# Fitting a nanobody to the helices of an HPt domain

How can a binder cover exposed hydrocarbon while also satisfying the charges around it? That is the problem posed by this HPt domain-containing protein from Cellulomonas aerilata, whose helical surface mixes valine, alanine and leucine with glutamate and arginine.

Target sequence: MGVVSGTPELIARLWARFQPLAVQRVGAVGEYVRAGTEGSDAMYEAARQAAHDLVGSLGSYGHPEGSVLAARLEELLGDRPGAMSAAARSEAQTLVASLEQEVGR

Starting nanobody: EVQLVESGGGLVQAGGSLRLFCAASGFTVSDYLIAWLRQAPGKRREWVALIIPGGKTYYADSVKDRFTISRDNAKNTVSLQMNSLKPEDTAIYFCARLQPTAKLLWGQGTQVTVSS

Predicted starting complex, target first:
């Protein structure tokens, strides 16, 4: 009997465990971005935290381009509620759509 | 035309240092998110470090405290200082610009080989 350990298999198992959280976090960002000027301060705070957490986590679970997208989203959300310009919001919508596809795989 | 050209790769002994450069033409580096990614033989591409227009930097856990990304706006370059190199850092290193379409524009890559 031998114990076989594979890094790709381990990463896949970890991703399966954390994928629902990644989807939830992308959802929190998307909810705020889609709300636009009607987004609450609480939605902003959740979106900022979710974007920040995604930068650190997606690359660890085999989604390196997702971390790049999340970092841009964190920047576009700005440093306070309502900081997103119309142009920033338009780009953020594109990034959210791309992240939704990435994490849904 | 819009281009990214990496340079500075080479062979280095474990524990050594190397500095990579990403030269941009056709755009201003400080206007975009610029990332370094790498791909080792037989492995998936992984992100390494990135810098956003505002200057904030991010690092993958595997390179944190050993690698430093920086931007030189006068030379229109982004660089990656790599210290305490390990054999597992051996890879082709790519510079990439995040486009508004959420796709990455890639350079050609530069080989880094860390010998034991």
């Amino acid at each position: 009997m031998g114990v076989v350990s594979g890094t790709p298999e381990l990463i896949a198992r970890l991703w399966a465990r954390f994928q629902p959280l990644a989807v939830q976090r992308v959802g929190a960002v998307g909810e705020y971005v889609r709300a636009g000027t009607e987004g609450s301060d609480a939605m902003y705070e959740a979106a900022r935290q979710a974007a920040h957490d995604l930068v650190g986590s997606l690359g660890s679970y085999g989604h390196p381009e997702g971390s790049v997208l999340a970092a841009r989203l964190e920047e576009l959300l700005g440093d306070r509620p309502g900081a997103m310009s119309a142009a920033a919001r338009s780009e953020a919508q594109t990034l959210v759509a791309s992240l939704e596809q990435e994490v849904g795989r | 035309e819009v281009q990214l050209v990496e340079s500075g790769g080479g062979l280095v002994q474990a524990g050594g240092s190397l500095r990579l450069f990403c030269a941009a033409s056709g755009f201003t580096v400080s206007d975009y998110l610029i990332a370094w990614l790498r791909q080792a033989p037989g492995k998936r591409r992984e992100w390494v470090a990135l810098i956003i227009p505002g200057g904030k930097t991010y690092y993958a856990d595997s390179v944190k405290d050993r690698f430093t990304i920086s931007r030189d706006n006068a030379k229109n370059t982004v660089s990656l200082q790599m210290n305490s190199l390990k054999p597992e850092d051996t890879a082709i290193y790519f510079c990439a610009r995040l486009q508004p379409t959420a796709k990455l524009l890639w350079g050609q890559g530069t080989q880094v080989t860390v010998s034991s």

The structures here are computed, and each change in binding reflects a prediction about the interface rather than a measurement. Numbering is sequential along each chain, with no antibody scheme. Replacements are always in the nanobody, and each trial is compared with the parent sequence, the best design up to that point.

## 1. L50R

L50 in CDR2 rests against the target's V68 and A71. What happens with arginine there?

The modelled interface deteriorates, and no reliable pose emerges. A long, charged side chain is probably a poor partner for these small nonpolar residues.

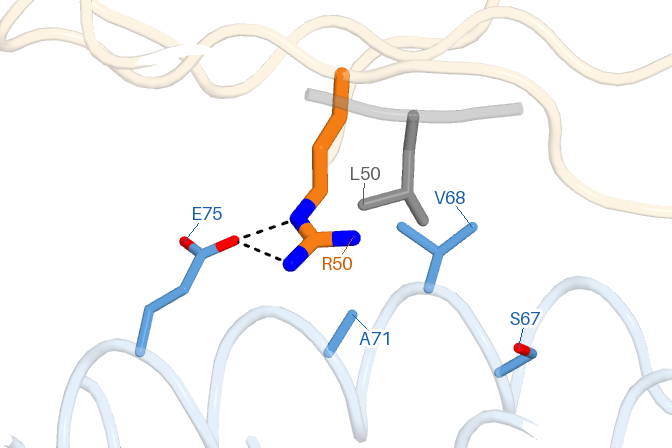
L50R near the target's S67, V68, A71 and E75, with the old side chain gray, the new one orange and target residues blue. Dashes in these pictures mark polar contacts in a single prediction; the description keeps to bonds found in a majority of the models.

## 2. L33W

In CDR1, L33 lies against the target's V68, A71 and R72. How does tryptophan compare?

The modelled interface deteriorates, leaving the nanobody's placement uncertain. The double ring may need more room than leucine's niche offers.

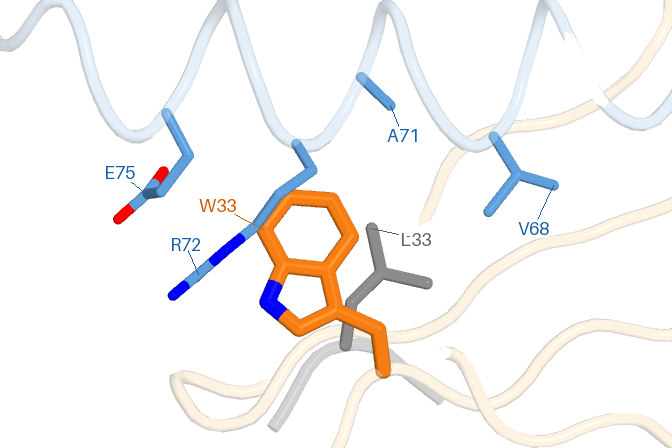
L33W with the target's V68, A71, R72 and E75.

## 3. G54Y + Y58L

G54 in CDR2 grazes the target's E75, while Y58 contacts V55, A71 and E74, hydrogen bonding to the last. What does this pair of replacements do?

Together they make the modelled interface deteriorate, with no dependable pose. Leucine cannot hydrogen bond to E74 through its side chain, but this trial cannot apportion the blame.

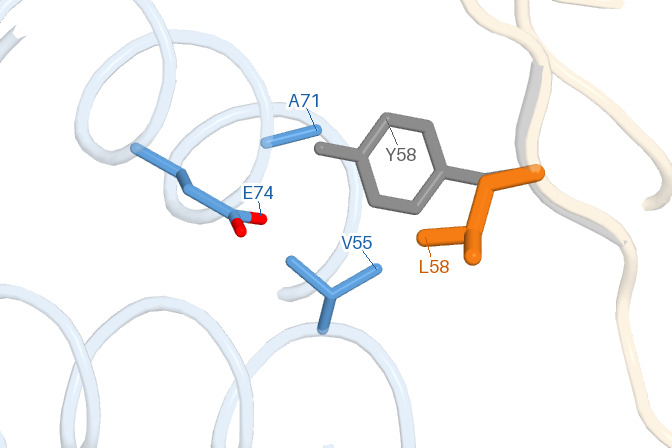
Y58L, laid onto the earlier design's pose, with the target's V55, A71 and E74.

## 4. Y58K

What if Y58, with its ring against the target's V55 and A71 and its hydrogen bond to E74, becomes lysine?

The modelled interface improves greatly. K58 forms a salt bridge with E74 and still touches A71, although L50 loses contact with V68. Lysine likely suits this spot because its hydrocarbon stem covers nonpolar surface while its tip pairs with the acid. Y58K enters the parent sequence.

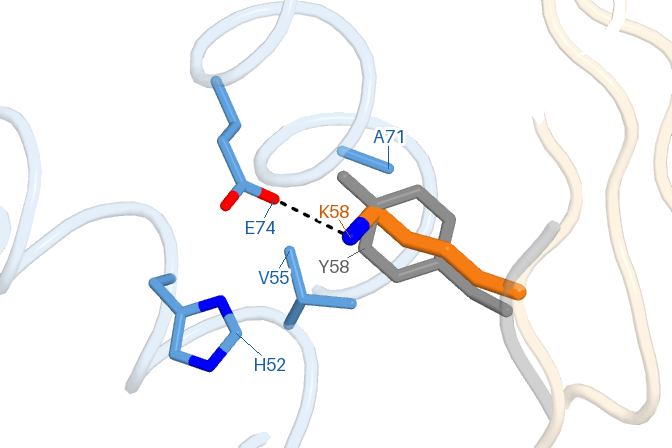
Y58K with the target's H52, V55, A71 and E74.

## 5. I52T

I52 in CDR2 leans on the target's E75. What does threonine change?

The modelled interface improves, and I52T is carried forward. T52 keeps the contact and adds a hydrogen bond, plausibly because a hydroxyl serves a carboxylate better than hydrocarbon does. Nearby, the G54 backbone now bonds to E75, P53 meets R72, and K58 reaches V55.

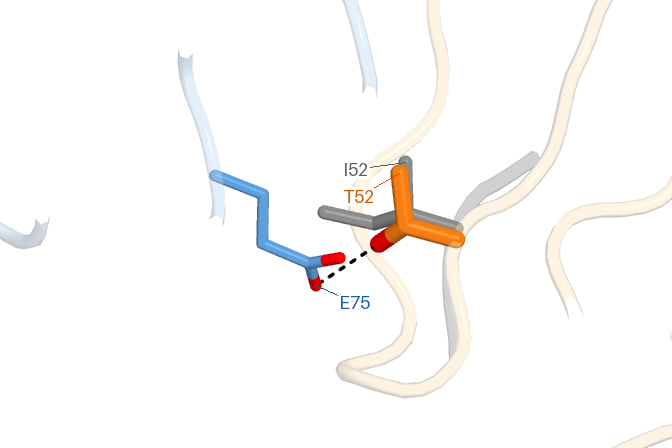
I52T beside the target's E75.

## 6. G54F

G54 now hydrogen bonds to the target's E75 through its backbone. How does phenylalanine fare here?

The modelled interface deteriorates. F54 retains the bond and adds contact with E75, so lost contacts do not explain the result. Perhaps the loop prefers glycine's flexibility, or the acid is poorly served by a neighbouring ring.

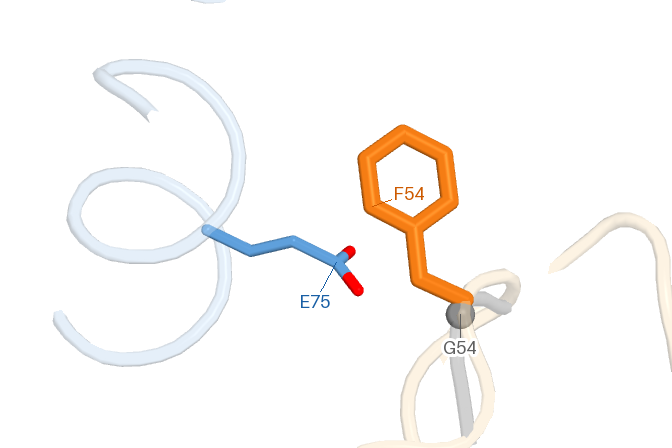
G54F beside the target's E75.

## 7. P100K + A102G

In CDR3, P100 only brushes the target's T94, and A102 sits against L95. What follows from lysine and glycine at these positions?

The modelled interface improves, so both join the parent sequence. K100 makes a salt bridge with the target's E91, despite lying near the positive R72, while G102 only skims L69, L95 and S98. The new charge pair or a more flexible loop could be responsible, but neither replacement is tested alone.

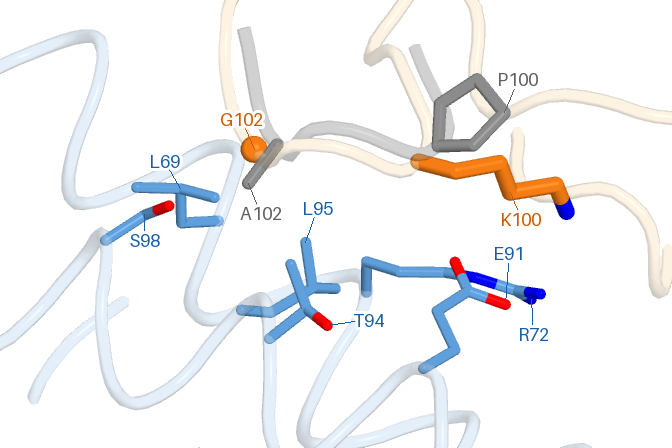
P100K + A102G with the target's L69, R72, E91, T94, L95 and S98.

## 8. L50W

L50 now rests on the target's A71. What is the effect of tryptophan?

The modelled interface deteriorates sharply. W50 touches V55 as well as A71, but the nanobody's A35 loses the target's V68. The ring may gain its extra reach by disturbing the fit next door.

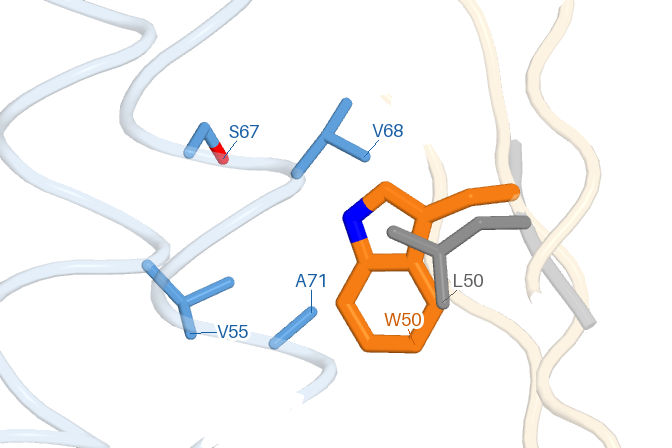
W50 replacing L50, with the target's V55, S67, V68 and A71.

## 9. G54Y

What does tyrosine do on its own in place of G54, whose backbone bonds to the target's E75?

The modelled interface deteriorates. Y54 keeps that bond and lies against E75, but framework residue W47 loses its hydrogen bond to the target's S67. As with phenylalanine, an aromatic ring seems to suit this loop less well than glycine.

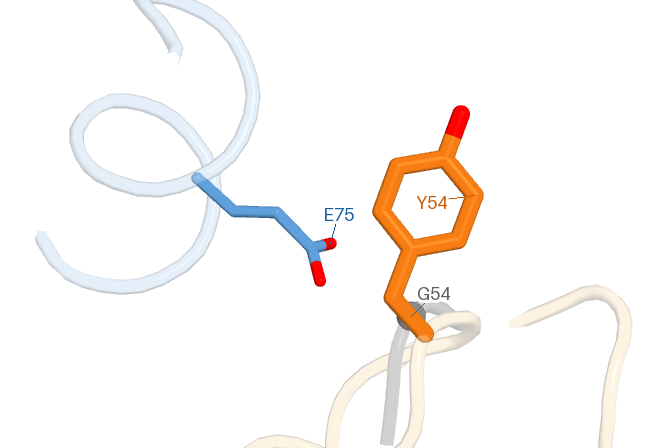
G54Y beside the target's E75.

## 10. A35Y

The methyl group of A35 in CDR1 touches the target's V68. How does the design respond to tyrosine?

There is a large deterioration in the modelled interface, and no trustworthy pose. The gap facing V68 is probably too small for a ring.

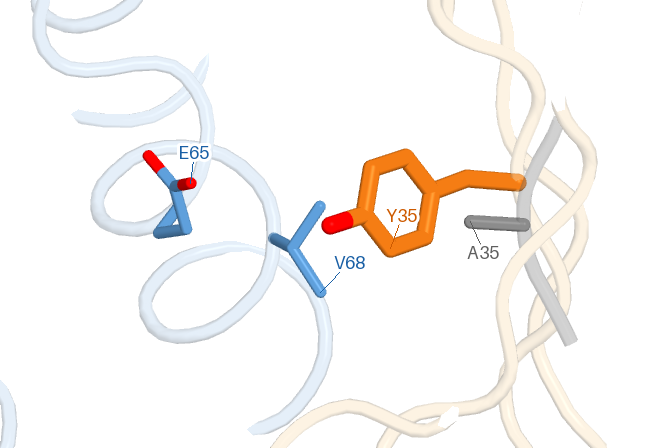
A35Y with the target's E65 and V68.

## 11. G102S + L104V

In CDR3, G102 skims the target's L69, L95 and S98, while L104 contacts E65. What comes of serine and valine here?

The modelled interface deteriorates badly, and the pose becomes uncertain. Serine may restrict the loop, or the shorter valine may fall short of E65; their effects cannot be separated.

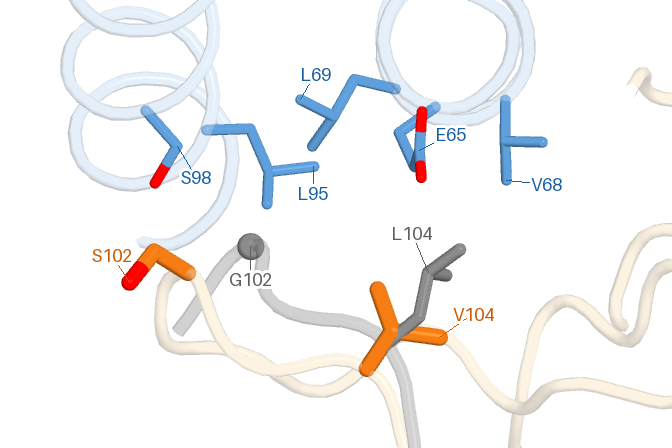
G102S + L104V, laid onto the earlier design's pose, with the target's E65, V68, L69, L95 and S98.

## 12. L50F + G55K

L50 contacts the target's A71, and the nanobody's G55 is only just within reach of E75. How do phenylalanine and lysine perform?

The pair makes the modelled interface deteriorate markedly. F50 touches the target's V55 and A71, A35 loses V68, and K55 remains marginal to E75. The resemblance to L50W suggests crowding by the ring, though G55K may contribute.

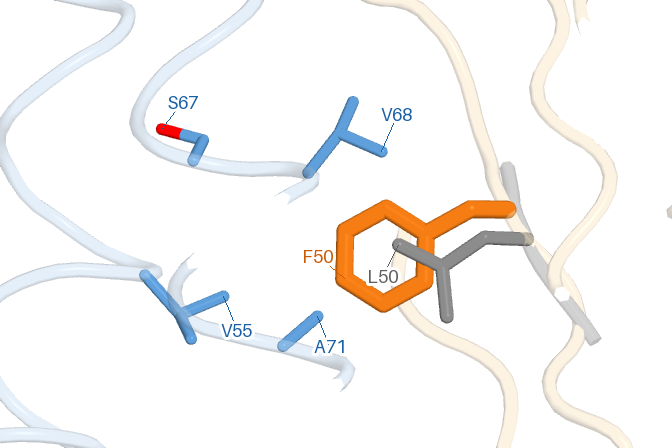
L50F with the target's V55, S67, V68 and A71.

## 13. L33Y

Where L33 meets the target's V68, A71 and R72, what does tyrosine bring?

The modelled interface deteriorates steeply, with no convincing placement. Together with L33W, this suggests that the space fits a branched aliphatic side chain better than an aromatic one.

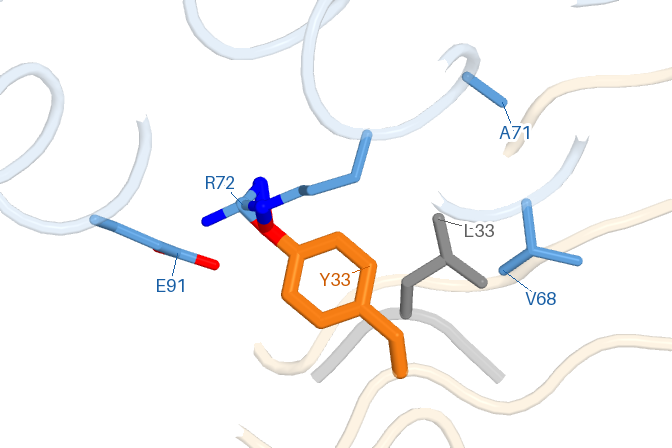
L33Y with the target's V68, A71, R72 and E91.

## 14. L98F

L98 in CDR3 nestles against the target's V68, L69 and R72. What happens when it becomes phenylalanine?

A large deterioration of the modelled interface follows, and the pose is unreliable. Both residues are hydrophobic, so size or shape is the likely difficulty.

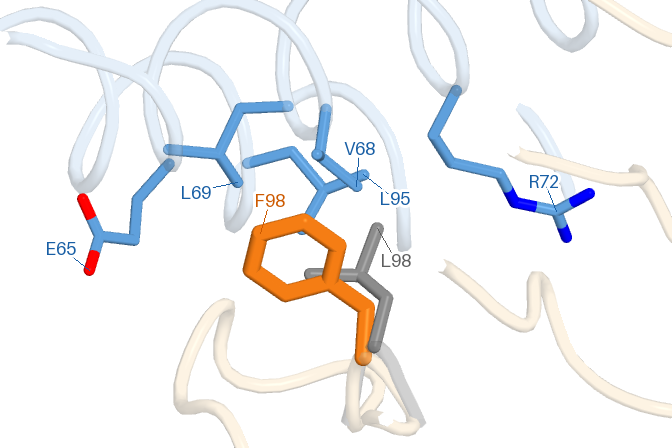
L98F with the target's E65, V68, L69, R72 and L95.

## 15. A35L

A35 faces the target's V68 at close range. How does leucine do in its place?

The modelled interface deteriorates substantially. L35 still touches V68, but W47 loses its contact with the target's V55 and its hydrogen bond to S67. As with tyrosine, the extra bulk probably keeps the surfaces from settling together.

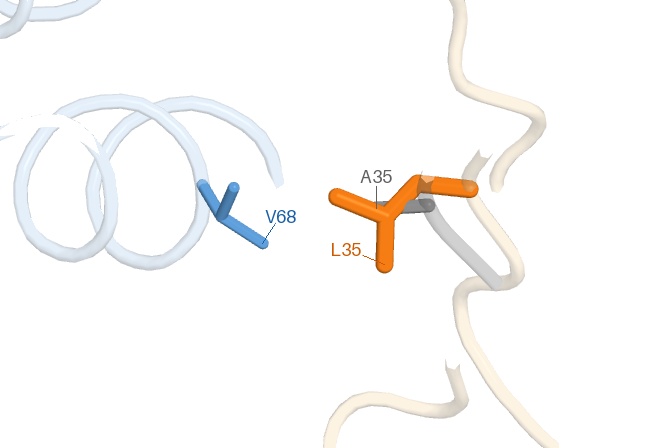
A35L beside the target's V68.

## 16. L98Q

What if L98, in contact with the target's V68, L69 and R72, becomes glutamine?

The modelled interface deteriorates severely. Q98 keeps only R72, and W47 loses both its contact with P64 and its bond to S67. Read alongside L98F, this suggests that the position needs nonpolar character as well as leucine's shape.

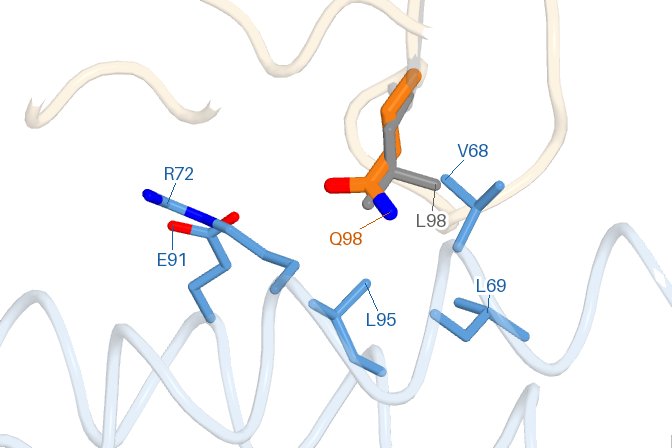
L98Q with the target's V68, L69, R72, E91 and L95.

## What the target wants

The best design comes from trial 7 and carries I52T + Y58K + P100K + A102G. Its interface is confidently predicted and greatly improved over the starting model.

Final nanobody: EVQLVESGGGLVQAGGSLRLFCAASGFTVSDYLIAWLRQAPGKRREWVALITPGGKTKYADSVKDRFTISRDNAKNTVSLQMNSLKPEDTAIYFCARLQKTGKLLWGQGTQVTVSS

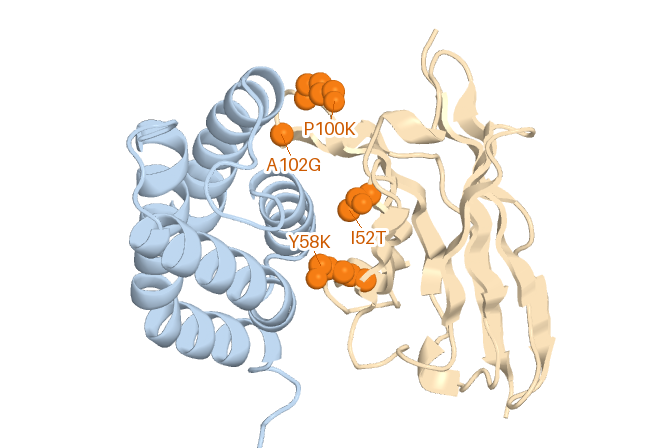
The final complex, with the target pale blue, the nanobody pale orange and side chains that differ from the start as orange spheres.

The predictions favor a compact, nonpolar centre over the target's V68, L69 and A71, with leucine at nanobody positions 33, 50 and 98 and a small alanine at 35. Alongside, W47 covers the target's V55 and P64 and hydrogen bonds to S67, while L104 meets E65.

Around that centre, they favor polar partners for the target's glutamates. Lysine at 58 pairs with E74, and threonine at 52 joins the backbone of glycine 54 in bonding to E75. Lysine at 100, paired with E91, is supported only in combination with glycine at 102.

The predictions argue against added bulk at 33, 35, 50 and 98, against arginine at 50 or glutamine at 98, and against aromatic rings at 54, even where a replacement touches more of the target.